# A minibinder for an ArsR family regulator

The target is an ArsR family transcriptional regulator from Duganella.

Target sequence, possibly one domain of the protein: MKTLTTITTCDEDQFIQYSRRVARLIDQGSELPEESHIMFGDPADLLKLLRADNRALFSAIKDHPGSVSDIAEHLQRQPNAVQRDINELERFGIVAIEKRLIPDHGYVEEVHLTAKRFKLEADLI

Starting binder: SKKKKKRKIIKKLFKQLLKIAKKFLEKGSSPEKIKKLKKLINHLENVIEKIEKGEEPIYSFSEEEV

The two are predicted to dock like this:
């Protein structure tokens, strides 16, 4: 699990410049970036992430990593709705779903955050 | 080893960059930006391929590519 993931928007030129900078640092033998980044090219996707319901979901996953059913119980929400929200967060890279083998129980899925902190940054200009 | 771990981290980073670049390409852009994105994608794929073969890639790419 990473210490910090920065969530940001960028346009194509900003992304290309970032990619060039990172590549140059690696060739120069500089330290690899410690921070993880999640980039949205479309601000509408970022707004979907920032829905108020997702704050409670982030807290529930942070405090109670586990199955979708366990998380839904903590939130007092329908499991199907929680599953859809978790799947979206997984596509963005904010959560991970891992299979764990429990003896005498078979495989269960555990949902957990991919970082200890998530920081949102955006340049409006 | 330390070198092997570093290359594994770099490969993962470049796969993430590749994924983002492909998303920009799918979204649609001006012909100029599409050309730049395709060149970047090709470079990222070449770097990943060299890492997987155990070769030492050149990570930087020229200004002509962007």
């Amino acid at each position: 699990m990473k210490t910090l993931t920065t969530i940001t928007t960028c346009d194509e030129d900003q992304f290309i410049q970032y990619s060039r900078r990172v590549a140059r640092l690696i060739d120069q033998g500089s330290e690899l970036p410690e921070e993880s980044h999640i980039m949205f090219g479309d601000p509408a996707d970022l707004l979907k992430l920032l829905r108020a319901d997702n704050r409670a979901l982030f807290s529930a996953i942070k405090d109670h990593p586990g199955s979708v059913s366990d998380i839904a119980e903590h939130l007092q929400r329908q499991p199907n709705a929680v599953q859809r929200d978790i799947n979206e967060l997984e596509r963005f890279g904010i959560v991970a779903i891992e299979k764990r083998l429990i003896p005498d129980h078979g495989y269960v899925e555990e949902v957990h955050l991919t970082a200890k902190r998530f920081k949102l940054e955006a340049d409006l200009i | 080893s330390k070198k092997k771990k570093k290359r594994k981290i770099i490969k993962k980073l470049f796969k993430q960059l590749l994924k983002i670049a492909k998303k920009f390409l799918e979204k649609g852009s001006s012909p100029e930006k599409i050309k730049k994105l395709k060149k970047l994608i090709n470079h990222l794929e070449n770097v990943i391929e060299k890492i997987e073969k155990g070769e030492e890639p050149i990570y930087s790419f020229s200004e002509e590519e962007v």

All structures and outcomes here are computed, so experiments might show different effects on binding.

## The binder's two helices and tail

What happens when F14D, in the binder's first helix, is combined with E63Y and V66A in its tail? The calculation strongly disfavors the trio, so the starting design remains the template, the best design so far. Originally F14 covers target A23 and I26, V66 touches target I16, and E63 grazes target R20. The variant cannot be placed reliably on the target. A charge facing a nonpolar patch is a plausible culprit, but this trial does not isolate F14D.

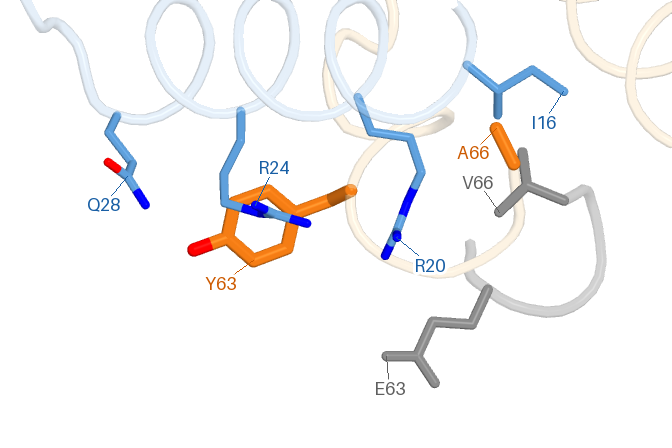
E63Y and V66A, laid onto the earlier pose near target I16, R20, R24 and Q28, with old side chains gray, new ones orange and target residues blue. In every panel, a dashed line is a polar contact in that particular model; only those that persist from model to model count as bonds in the text.

How do K19Y in the first helix, L40D in the second and F61L in the tail fare together? They are favored by the calculation, and all enter the template. K19 has no steady partner, whereas Y19 rests against target R91 and F92. D40 trades leucine's contacts with target F15 and S19 for a salt bridge to target R20. L61 only brushes that arginine, giving up phenylalanine's spread over target S19, R20 and A23. The new aromatic contact and charge pair may outweigh the losses, though no single change can be credited.

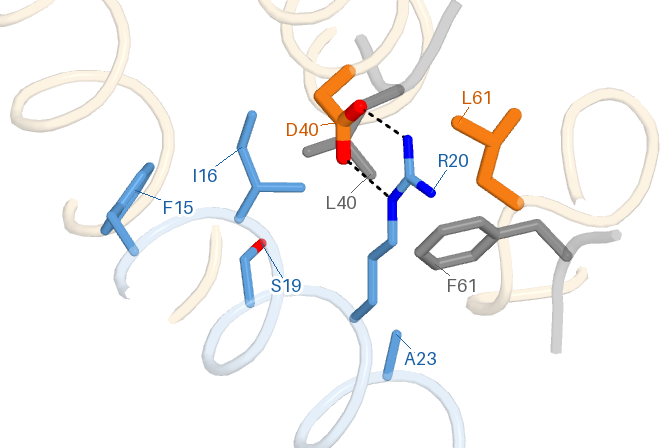
L40D and F61L beside target F15, I16, S19, R20 and A23.

What does S29R do in the loop between the binder's helices? The calculation is essentially indifferent, and the template keeps serine. S29 hydrogen-bonds to target E12, while R29 lies against it and forms a salt bridge. Exchanging one polar link for another may gain little where water competes for both.

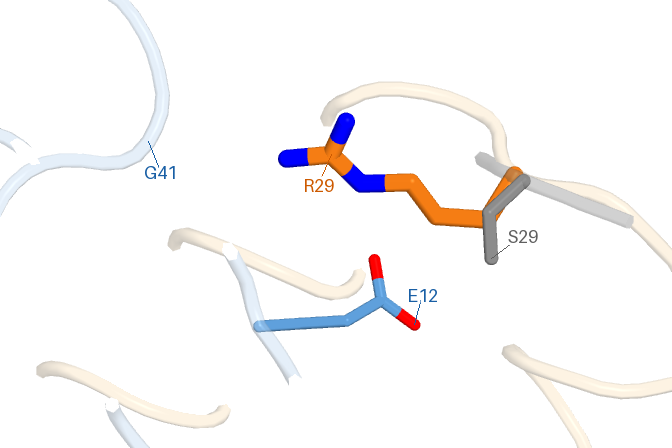
S29R with target E12 and G41.

And I20M, in the first helix? This change is favored and joins the template. I20 touches target F15, but M20 also reaches I38 and M39 on a target strand. Binder F24 gains contact with target M39 and F40 as well. Methionine's longer, flexible, unbranched side chain probably fits the space between the target's helix and strand more fully.

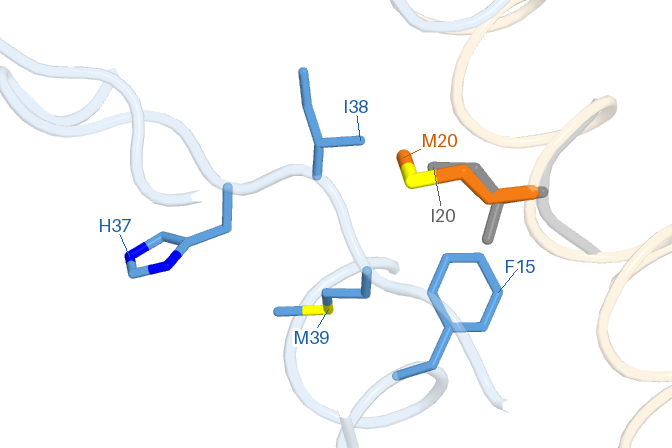
I20M with target F15, H37, I38 and M39.

## The first helix and the start of the tail

Where does pairing K12R in the first helix with Y59E in the tail lead? The pair is heavily disfavored and is dropped. R12 forms a salt bridge with target E98, which K12 hardly reaches. Y59, however, lies across target A23, I26 and D27 and makes a backbone hydrogen bond to D27, while E59 holds no steady contact. Losing the ring and putting an acid near that aspartate could explain the result, although the two changes are not separated.

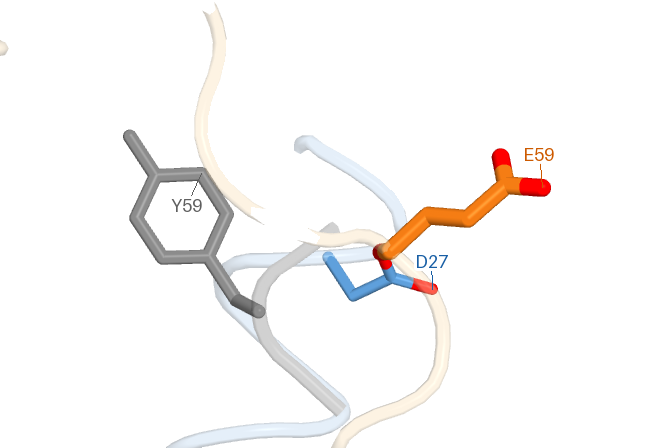
Y59E near target D27, with the old binder laid onto the new pose.

What about L17F, midway along the first helix? The calculation disfavors it by a wide margin, so leucine stays. L17 touches target Y18 and S19, and F17 adds target F15 and V22. Meanwhile binder L13 loses target V22 and L32, and binder Q16 loses target G93. The rigid ring seems to win its own contacts by displacing its neighbors.

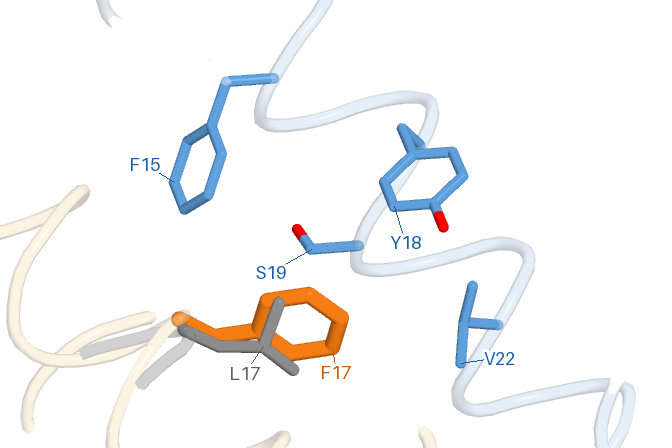
L17F among target F15, Y18, S19 and V22.

How does Q16R, one position earlier, compare with the template? It is disfavored and set aside. Q16 sits against target F92 and G93, whereas R16 keeps only F92, and binder F24 slips off target M39 and F40. Arginine gains no salt bridge here, and its length or its charge near target R91 may be a poor match.

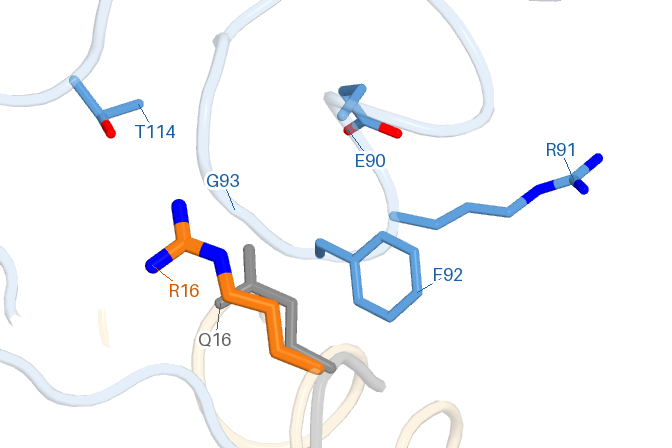
Q16R with target E90, R91, F92, G93 and T114.

What comes of making L17V, Y19F and A21L together in this helix? The set is strongly disfavored, and none is kept. V17 exchanges target Y18 for F15 while still touching S19. F19 stays against target R91 and F92 but lacks the hydroxyl that bonds Y19 to target E88. L21 meets target F15, as A21 does. Binder L13 again loses target V22 and L32, suggesting that resizing these side chains unsettles the helix's fit.

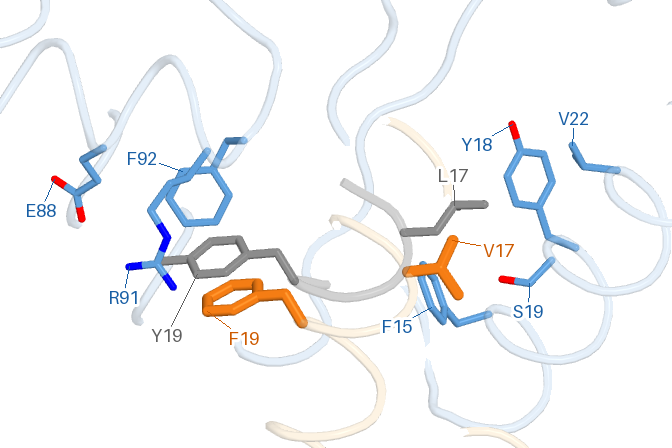
Y19F and L17V with target F15, Y18, S19, V22, E88, R91 and F92.

What is the effect of Y59W in the tail? The calculation disfavors it, leaving tyrosine in the template. W59 retains target A23 and the backbone bond to D27, but its side chain shifts from target I26 and D27 to R20. Binder S60 also loses target A23 and R24. The larger ring apparently sits differently and disturbs the adjoining tail.

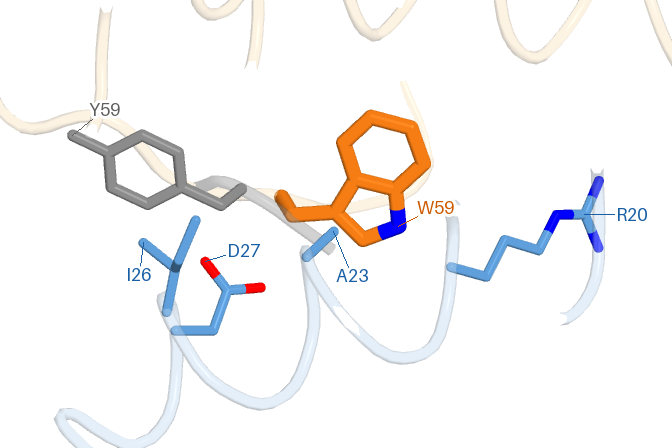
Y59W with target R20, A23, I26 and D27.

## Around target F15 and F92

What if Q16R is accompanied by F24L, near the end of the first helix? This pair is disfavored and not adopted. Here R16 keeps glutamine's contacts with target F92 and G93. F24 spans target C10, D11, E12, F15, M39, F40 and G41, while the smaller L24 loses D11, M39 and F40. Since Q16R is disfavored alone, the cost of leucine remains uncertain.

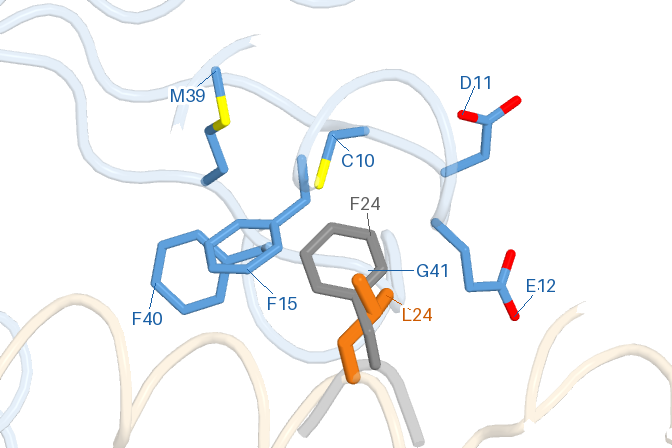
F24L with target C10, D11, E12, F15, M39, F40 and G41.

How does Y19F fare alongside L37I in the second helix? The pair is neither favored nor disfavored, and the template stands. F19 gives up the hydrogen bond to target E88 but still meets target R91 and F92. I37 touches target F15 and I16, just as L37 does. The ring at binder position 19 may therefore matter more than its hydroxyl, unless other shifts compensate.

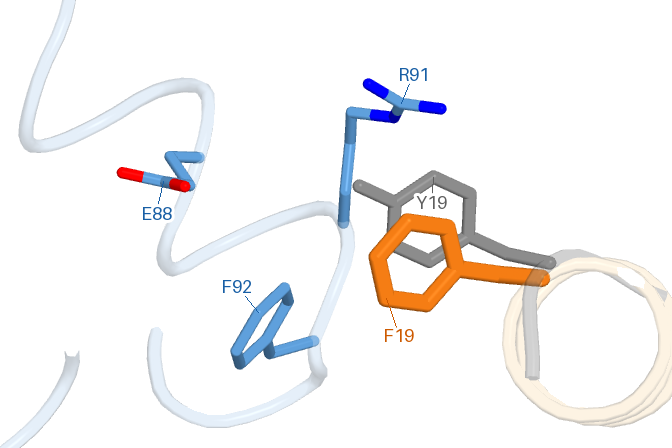
Y19F beside target E88, R91 and F92.

What follows from F14M, L37F and I58Q, spread over both helices and the tail? The calculation sharply disfavors them, and all are discarded. M14 only skims target V22 and I26, where F14 sits firmly on A23 and I26. F37 adds target E12 to leucine's contacts, and binder position 58 scarcely reaches target D27 with either side chain. Losing the ring at position 14 is a reasonable suspect, though added bulk at 37 could contribute.

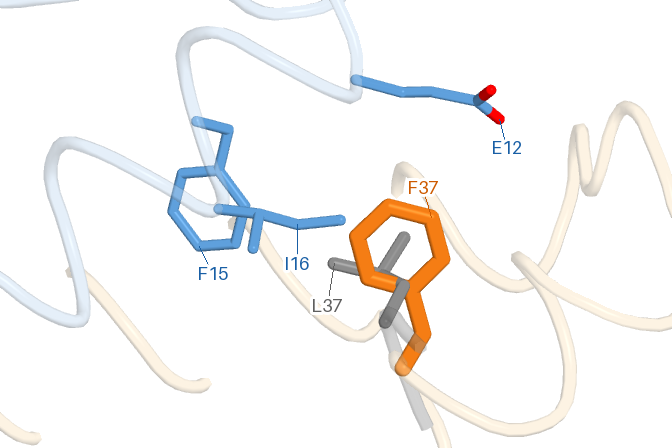
L37F with target E12, F15 and I16.

And M20I with F24L, a turn apart in the first helix? They are strongly disfavored, so the template keeps M20 and F24. I20 no longer reaches target I38, and L24 again loses target D11, M39 and F40. Both changes withdraw from the same target strand, consistent with the earlier preference for methionine.

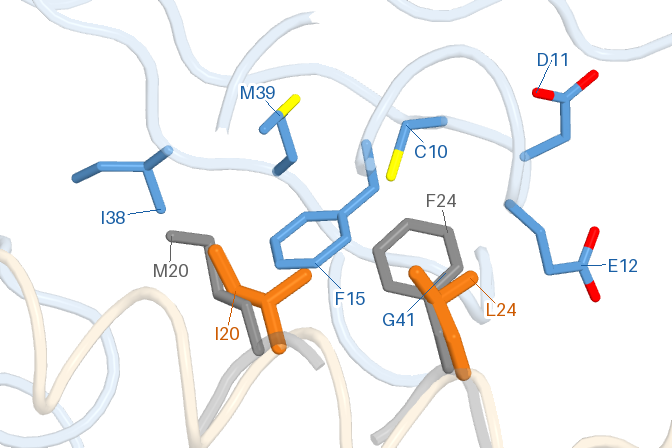
F24L and M20I with target C10, D11, E12, F15, I38, M39 and G41.

## Along the target helix and its neighboring loops

What does Y59V do to the tail? It is heavily disfavored and left out. V59 keeps tyrosine's contacts with target A23, I26 and D27, including the backbone bond, so these do not explain the result. Elsewhere, binder S60 loses target A23, D40 loses target I16, and Y19 loses its bond to target E88. Tyrosine's particular shape may help seat the whole binder.

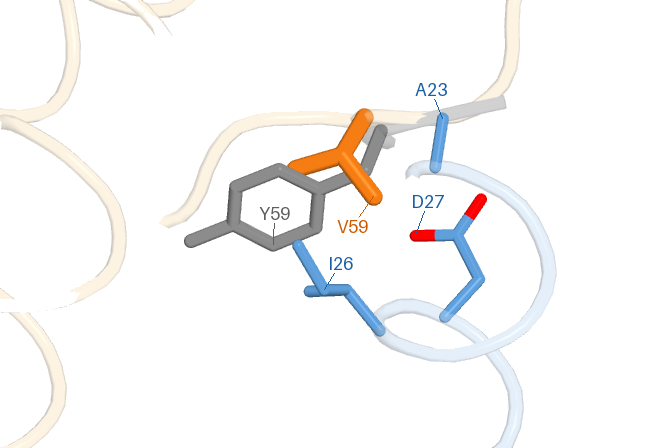
Y59V with target A23, I26 and D27.

How do I10T and F24L in the first helix combine with L44F in the second? The calculation disfavors the combination, and the template is unchanged. T10 still touches target I26, and F44 reaches target F15 and S19, where L44 just grazes S19. L24 shows the same losses as before, and binder F14 comes away from target A23 and I26. Reduced contact at both ends of the first helix may outweigh the added ring.

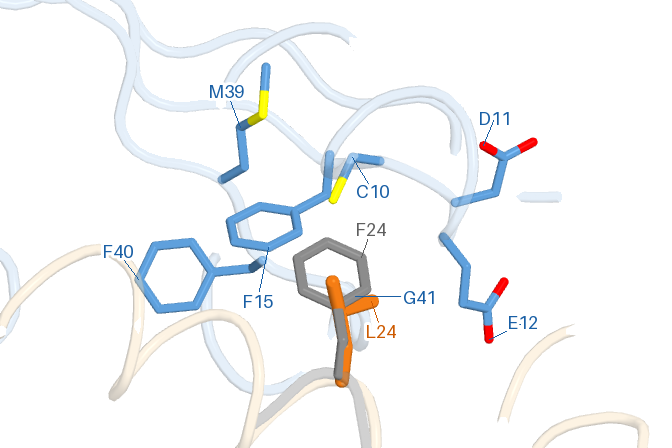
F24L among target C10, D11, E12, F15, M39, F40 and G41.

What happens with Q16N in the first helix and D40L in the second? Both enter the template, as the pair is favored by the calculation. N16 gives up target G93, keeps F92 and hydrogen-bonds to the backbone of target E90 and R91. Its shorter side chain seems to place the amide well. L40, the starting residue, surrenders the salt bridge to target R20 and covers target F15, I16 and S19. Either change could supply the gain.

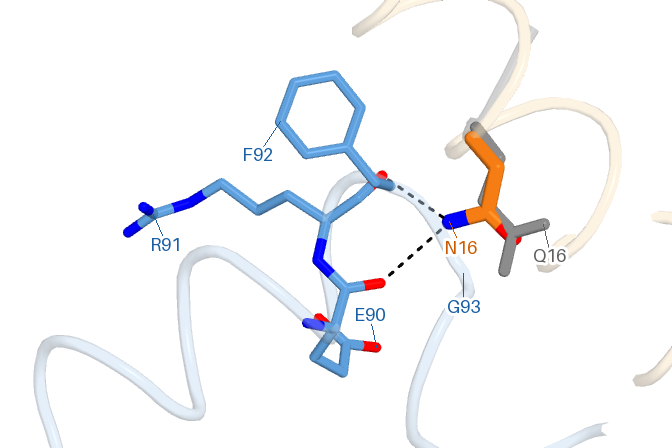
Q16N with target E90, R91, F92 and G93.

## What this target wants from a binder

The best design overall carries Q16N, K19Y, I20M and F61L. The calculation strongly favors it over the start and models its interface with confidence.

Final binder: SKKKKKRKIIKKLFKNLLYMAKKFLEKGSSPEKIKKLKKLINHLENVIEKIEKGEEPIYSLSEEEV

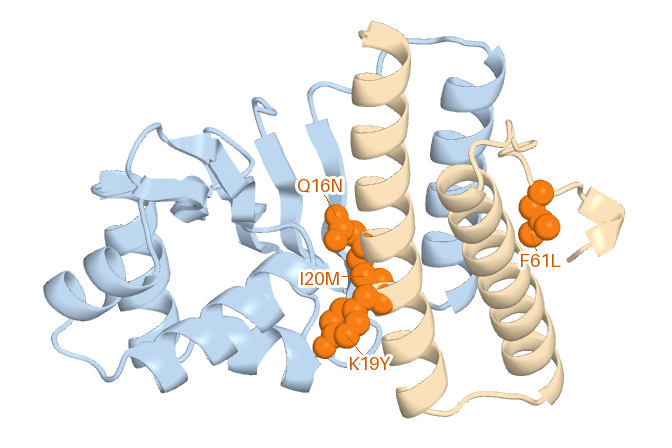
The whole final complex, with the target pale blue, the binder pale orange and side chains that differ from the start as orange spheres.

The predictions favor a nonpolar core around target F15 and the nearby strand. Binder position 20 prefers long, flexible methionine, and position 17 prefers leucine to a bulkier ring. Phenylalanines at binder positions 14 and 24 cover target A23 and I26, and target M39 and F40, respectively. Every variant replacing either is disfavored, though always alongside other changes.

Near target R91 and F92, the favored design has an aromatic ring at binder position 19 and a short amide at 16, with leucine at 40 over target I16. This evidence also comes from combined changes. In the tail, the predictions prefer tyrosine at binder position 59, against target A23, I26 and D27.

The calculations argue against arginine at binder position 16, phenylalanine at 17, and tryptophan, valine or probably an acid at 59. An extra contact or salt bridge is not enough by itself to improve predicted binding, especially when neighboring residues lose their fit.